Q: What surface of the target does this binder cover?

A: A helical face of halobacterial gas vesicle protein K, where acidic side chains mix with basic and hydrophobic ones. All structures and binding effects here are computed and would need checking by experiment.

Q: The target sequence is: MELTVDDENDIQSGLTSLVVTVVELLVEALEREAVRRMESGDLSNEEIERLGQQLHRLELELERLKTEQQIEDDVDSFRGQLDDIIDDALRNIVDEEGVG

The starting nanobody, numbered sequentially, is: QVQLVESGGGLVQPGGSLRLSCAASGFTLSKFGMSWVRQAPGEGFEWVSSILLSGITVDGDSAKGRFTTSRDDAKNTLYLQMSNLQPEDTGVYYCATGFVPGDPSEDASWGQGTQVTVSS

Co-folded model of the target and the binder:
């Protein structure tokens, strides 16, 4: 298979967008876990403050990267596709339990 | 140009209610965790509550059971509904980017604040 320079750049941009989308989802998951541990008393005040600052810094860097790479729309599109996949998977789980 | 503008503060009697607003411009508010922070006269900053990317809210001890944080993504605005206000809730209320259970970091964007005074 021969690829042109434009096709190679599209593949690299698509991979970059996918990686950024996954990291964004991981940040959201880390936020949820941080809240859970904070509410259960598993984190000290200093740990909570440090974690919050690191998560905010990561949020800033992700937005900066999306802007610099001009992938904001691609990332938003991948998020929508992943949300649809998750919704479909949840629907299939419910259908399997409810269908005899 | 990033800007946060707080409003809705004022003078209320103990037991009263206020709704604070924080209008964001120059960025999409829902792409960041957001926090409400307050500063009483002569005191350091106290974290009040935060709303995370997912929309989950986290309340500090002073806010639990009395304050509700929400956001309206279409208006790019963060809200703090305060009820059963007491004199110790008096202070300047700021909104800031980030989950900041302490002083706002150097990286945070924050507004100039809105004054809330609870006095009989």
């Amino acid at each position: 298979m021969e690829l042109t320079v434009d096709d190679e750049n599209d593949i690299q941009s698509g991979l970059t967008s996918l990686v950024v989308t996954v990291v964004e989802l991981l940040v959201e998951a880390l936020e949820r876990e941080a809240v859970r541990r904070m509410e259960s008393g598993d984190l000290s005040n200093e740990e909570i403050e440090r974690l919050g600052q690191q998560l905010h810094r990561l949020e800033l860097e992700l937005e900066r990267l999306k802007t610099e790479q001009q992938i904001e729309d691609d990332v938003d599109s991948f998020r929508g596709q992943l949300d649809d996949i998750i919704d479909d998977a949840l629907r299939n789980i419910v259908d399997e339990e409810g269908v005899g | 140009q990033v800007q946060l503008v707080e409003s809705g503060g004022g003078l209320v009697q103990p037991g009263g209610s206020l709704r604070l607003s924080c209008a964001a411009s120059g960025f999409t508010l829902s792409k960041f965790g957001m926090s409400w922070v307050r500063q009483a006269p002569g005191e350091g900053f106290e974290w009040v509550s935060s709303i995370l990317l997912s929309g989950i809210t986290v309340d500090g001890d002073s806010a639990k059971g009395r304050f509700t944080t929400s956001r309206d993504d279409a208006k790019n605005t963060l809200y703090l509904q305060m009820s059963n206000l007491q004199p110790e809730d008096t202070g300047v209320y700021y909104c800031a980017t980030g989950f900041v259970p302490g002083d706002p970091s150097e990286d945070a964007s924050w507004g100039q604040g809105t004054q809330v005074t609870v006095s009989s």

Each round is compared with the template, the best design so far. The first is L52M+G102K. In the binder, L52 of CDR2 rests against the target's E31 and V35, while G102 of CDR3 grazes E49. Is binding tighter or looser?

A: Neither; it is predicted to be about the same, so the template stays. M52 keeps leucine's partners and K102 reaches E49, but the binder's P101 and S105 lose contact, perhaps offsetting any gain.

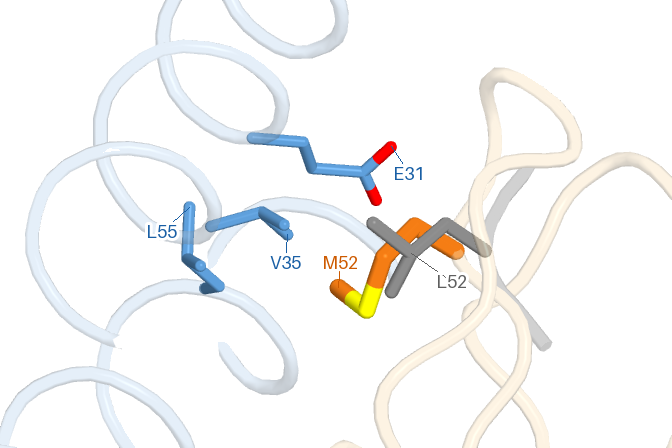
L52M beside target E31, V35 and L55, with the old side chain gray, the new one orange and target residues blue. Dashes in these pictures mark polar contacts in a single prediction; the text follows the consensus of the predictions, so the two can differ.

Q: T97 in CDR3 hydrogen-bonds to target H56. Would skipping T97H mean missing a better binder?

A: No, predicted binding falls sharply, and no reliable pose emerges. A ring may be too bulky to replace threonine's small hydroxyl-bearing side chain.

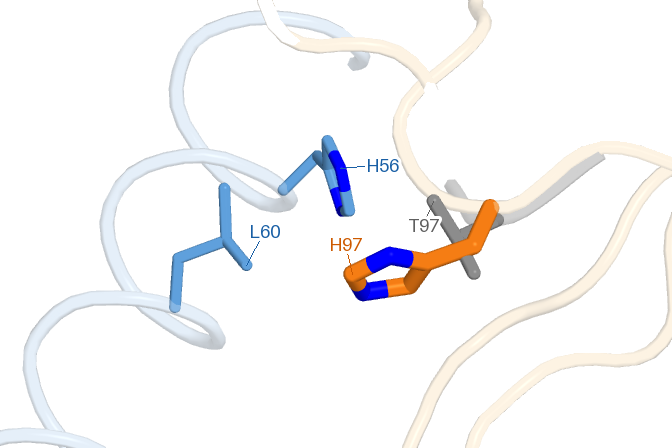
T97H laid onto the earlier pose, near target H56 and L60.

Q: L53 in CDR2 touches target E28, and its backbone hydrogen-bonds to E31. Is L53R worth ordering?

A: Yes, predicted binding improves, making this the template. R53 forms salt bridges with E24 and E28 and touches E59. A long, positive side chain probably suits this acidic cluster, despite the target's R79 nearby.

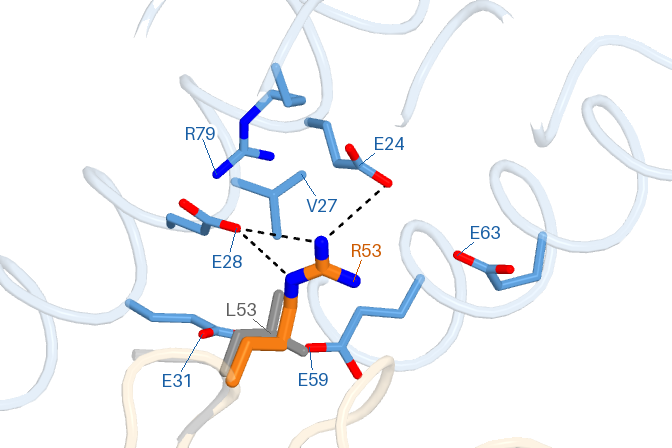
L53R among target E24, E28, E31, E59 and R79.

Q: Does L52P+F99V tighten or loosen binding? L52 meets target E31 and V35, and F99 in CDR3 covers V35 and M38.

A: It is predicted to loosen greatly, with no dependable pose. Proline could distort CDR2 and valine could leave the hydrophobic patch underfilled, but the two effects can't be separated.

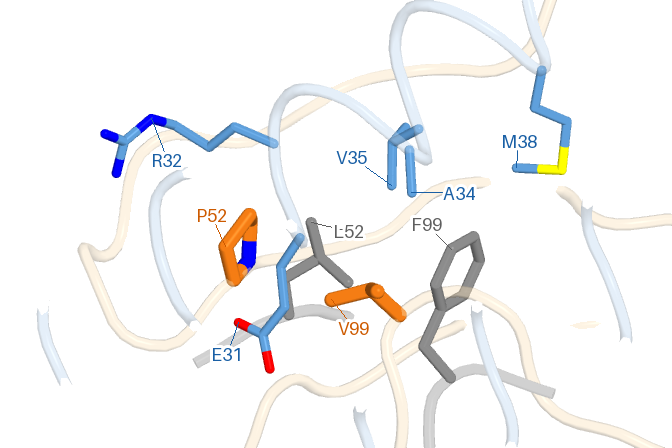
L52P+F99V near target E31, V35 and M38.

Q: R53 pairs with target E24 and E28. Would I miss anything by dropping R53G?

A: No, computed binding declines. Glycine only brushes E31 and both salt bridges vanish, which supports the case for arginine's charge and reach.

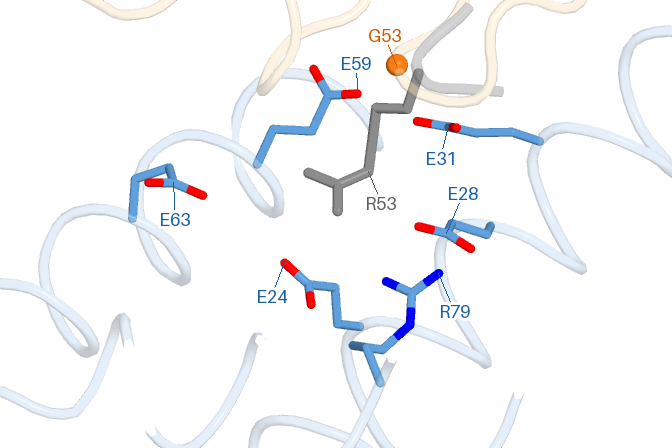
R53G near target E24, E28, E31 and E59.

Q: T97W replaces the threonine that hydrogen-bonds to target H56. Better or worse?

A: Far worse in the prediction, which finds no convincing placement. Both rings tried here fare badly, suggesting there is little room.

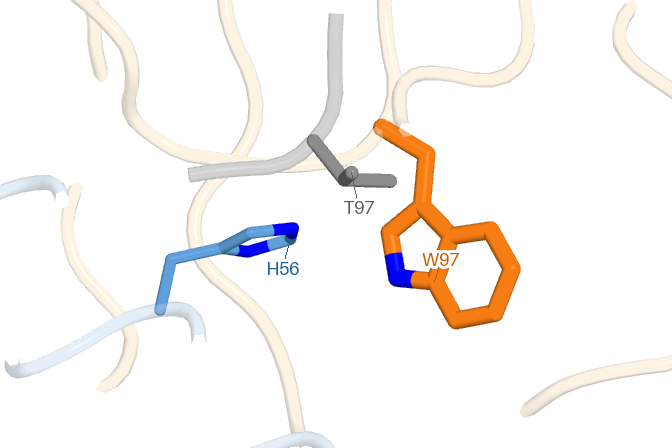
T97W beside target H56.

Q: Next is G33A+V100F. G33 in CDR1 makes a backbone hydrogen bond to target E59, and V100 in CDR3 skims G52. Tighter or looser?

A: Tighter, as modelled, and both swaps enter the template. A33 keeps the backbone bond, while F100 finds no consistent partner. R53 gains a backbone bond to E31, and S105 leaves target Q53. These contacts don't show which swap helps.

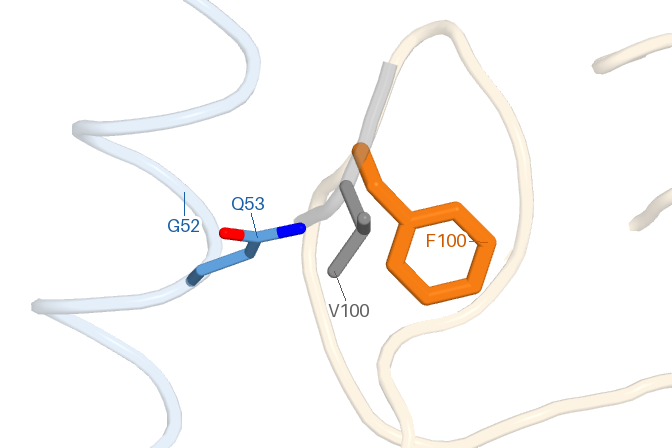
V100F near target G52 and Q53.

Q: G102 hardly reaches target E49. Would leaving out G102R cost me a better binder?

A: No, expected binding is about the same, so glycine stays. R102 and F100 both now lie against E49, but without a salt bridge. As with lysine earlier, a positive charge here shows no clear benefit.

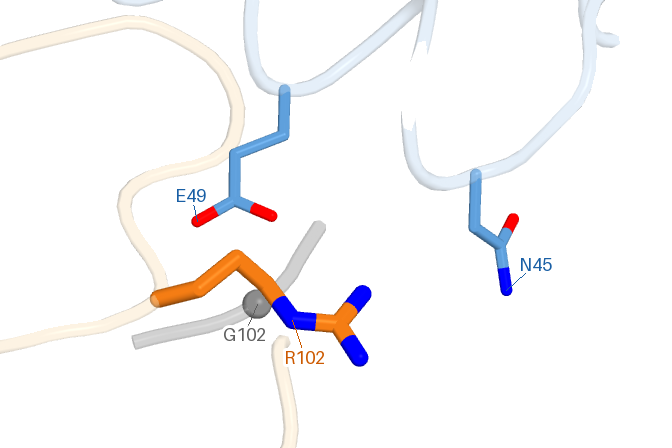
G102R near target N45 and E49.

Q: In CDR2, L52 now touches target E31 and I56 touches R32. Should I order L52Y+I56Y?

A: No, predicted binding drops steeply. Y52 contacts E31 and V35, Y56 trades R32 for V35, and F99 moves from V35 to L55. The two rings may crowd F99 out of its place.

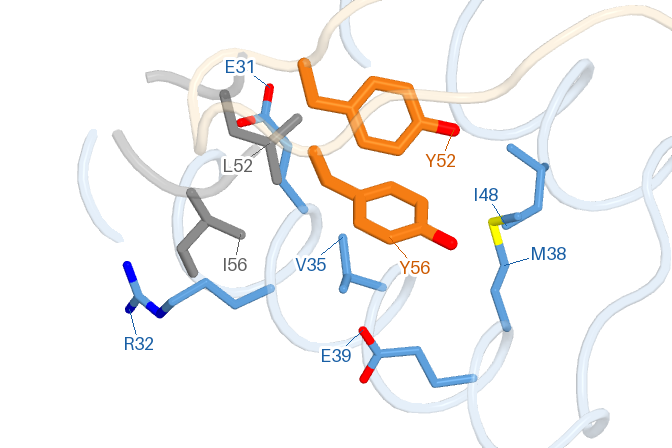
L52Y+I56Y near target E31, R32, V35 and M38.

Q: L52I+A108H changes the leucine against target E31 and a CDR3 alanine just within reach of H56. Does it bind more tightly or more loosely?

A: More tightly, by the prediction, and it becomes the template. I52 spans E31, R32 and V35, and H108 settles against H56. F99 also gains A34, and F100 gains N45. Fuller packing is the likely reason, though neither swap is tested alone.

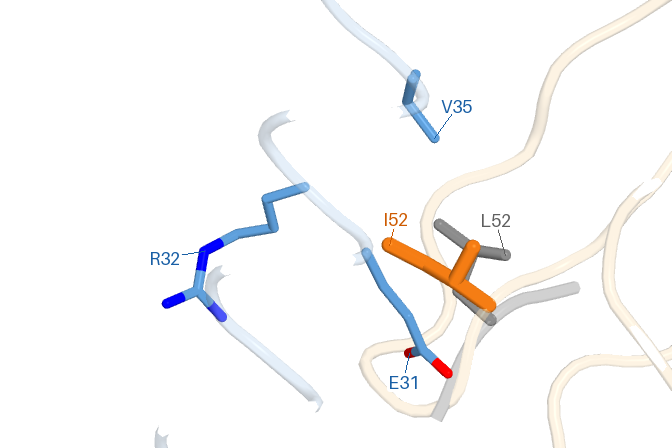
L52I against target E31, R32 and V35.

Q: A33 bonds to target E59 through its backbone, and F99 covers A34, V35, M38 and G52. Would skipping A33H+F99I forfeit an improvement?

A: No, computed binding is much weaker and the pose is unresolved. Histidine may overfill position 33, or isoleucine may not replace the ring's broad surface.

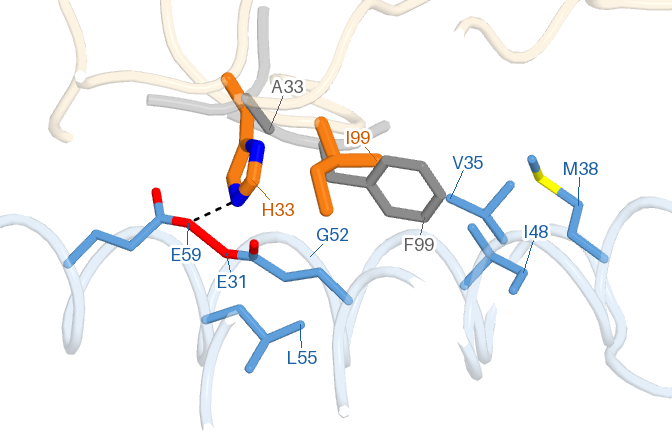
A33H+F99I near target V35, M38, G52 and E59.

Q: I52 lies against target E31, R32 and V35. Is I52Q better or worse?

A: Worse, as modelled. Q52 hydrogen-bonds to E31, R32 and the backbone of E28, and the binder's S54 also bonds to E28. But the pose shifts, position 52 leaves V35, and R53 stops packing against E24 and E28. The new bonds apparently don't repay the lost fit.

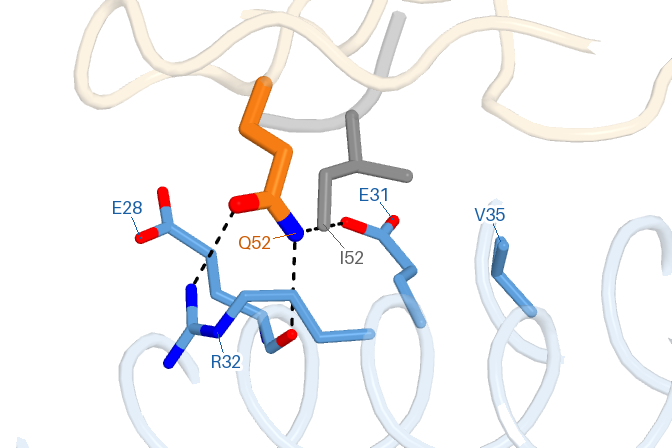
I52Q near target E28, E31, R32 and V35.

Q: K31 in CDR1 touches target E63 and forms a salt bridge with D76, close to the like-charged K66. Is K31H tighter or looser?

A: Neither; predicted binding is similar, and lysine stays. H31 gives up the salt bridge but hydrogen-bonds to E63 and avoids the repulsion, plausibly an even trade.

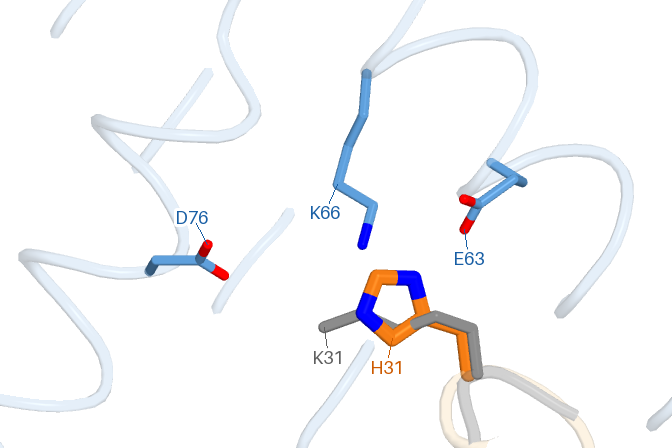
K31H near target E63, K66 and D76.

Q: A33 and CDR3's D107 make backbone hydrogen bonds to target E59 and H56, respectively. Would dropping A33T+D107H lose a better binder?

A: No, expected binding declines. Both backbone bonds survive, and T33 adds another bond to E59. R53 rearranges, gaining a salt bridge to E31 and a bond to the backbone of E24, but losing its E24 packing and its own backbone bond to E31. That may contribute, though the cause is unclear.

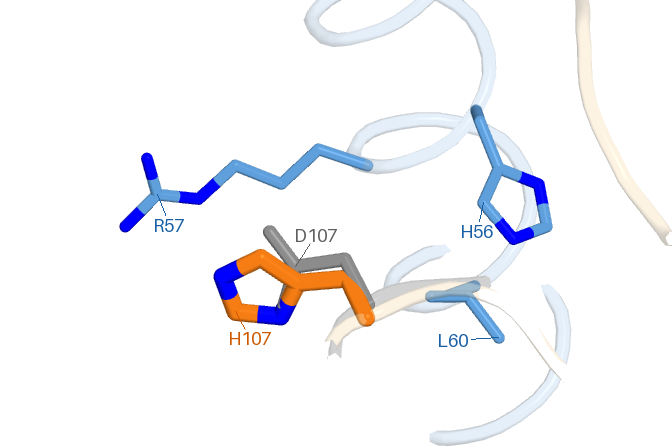
D107H near target H56, R57 and L60.

Q: K31 engages target E63 and D76, and I52 meets E31, R32 and V35. Is K31L+I52Y one to order?

A: No, it is predicted to bind far worse, with no credible pose. Leucine puts a nonpolar group among charges, and tyrosine may again crowd position 52. Either could be responsible.

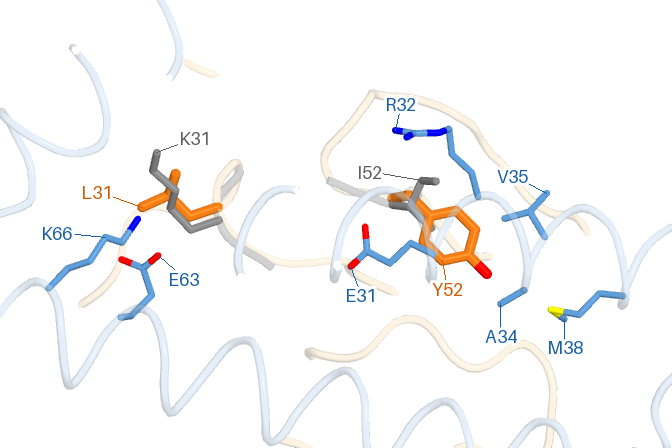
K31L+I52Y laid onto the earlier pose, near target E31, V35, E63 and K66.

Q: V58 in CDR2 sits against target V35 and M38. Does V58I tighten or loosen binding?

A: Computed binding hardly changes, so valine stays. I58 keeps both partners and reaches E39, where extra hydrocarbon probably gains little.

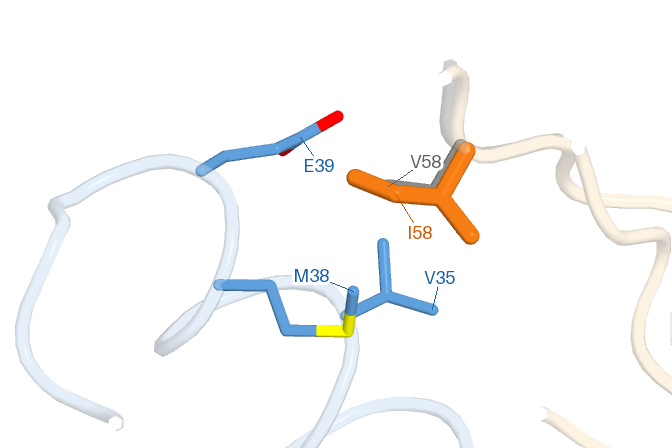
V58I beside target V35, M38 and E39.

Q: F32 in CDR1 contacts target H56, E59, L60 and E63, while G98 in CDR3 grazes H56. Would omitting F32Y+G98T mean missing a better binder?

A: No, predicted binding falls heavily and no trustworthy pose appears. There may be no space for the added hydroxyl, or CDR3 may need glycine's small size and flexibility.

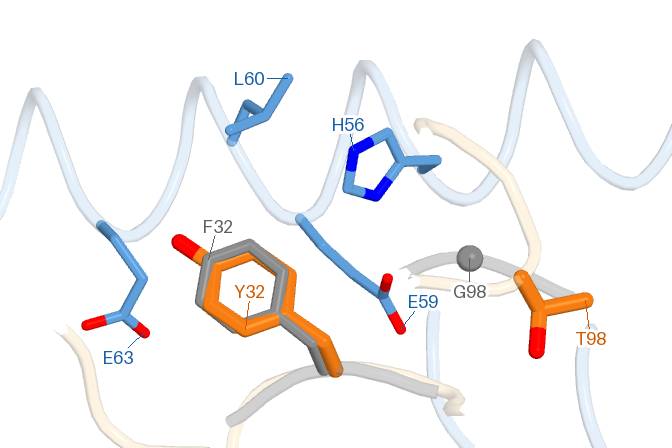
F32Y+G98T laid onto the earlier pose, near target H56, E59, L60 and E63.

Q: Which design is best overall?

A: The template carrying G33A+L52I+L53R+V100F+A108H. It is predicted to bind far better than the start, with moderate confidence in the interface.

Its sequence is: QVQLVESGGGLVQPGGSLRLSCAASGFTLSKFAMSWVRQAPGEGFEWVSSIIRSGITVDGDSAKGRFTTSRDDAKNTLYLQMSNLQPEDTGVYYCATGFFPGDPSEDHSWGQGTQVTVSS

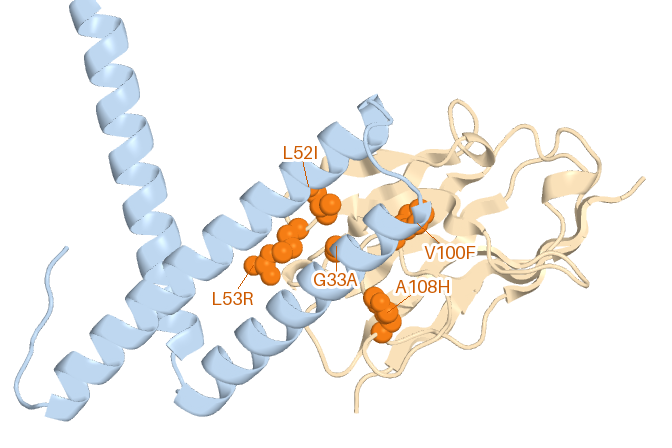
The final complex, with the target pale blue, the binder pale orange and side chains that differ from the start as orange spheres.

Q: What does this target want from a binder?

A: The predictions favor arginine at binder position 53, facing the target's acidic E24 and E28. They also favor hydrophobic cover around target V35 and M38, supplied by the binder's W47, I52, V58 and F99, with F100 extending to N45, I48 and E49. Position 52 seems to suit a medium-sized aliphatic side chain.

Around target H56 and E59, the favored arrangement has F32 and H108 for packing, T97 for its hydrogen bond, and small residues at 33 and 98. Position 31 accepts lysine or histidine and position 58 valine or isoleucine, while a positive charge at 102 adds no evident benefit.

The predictions argue against rings at 97, glycine at 53 and glutamine at 52. Tyrosine or proline at 52, smaller residues at 99 and larger ones at 33 also look unpromising, though that evidence comes only from paired swaps.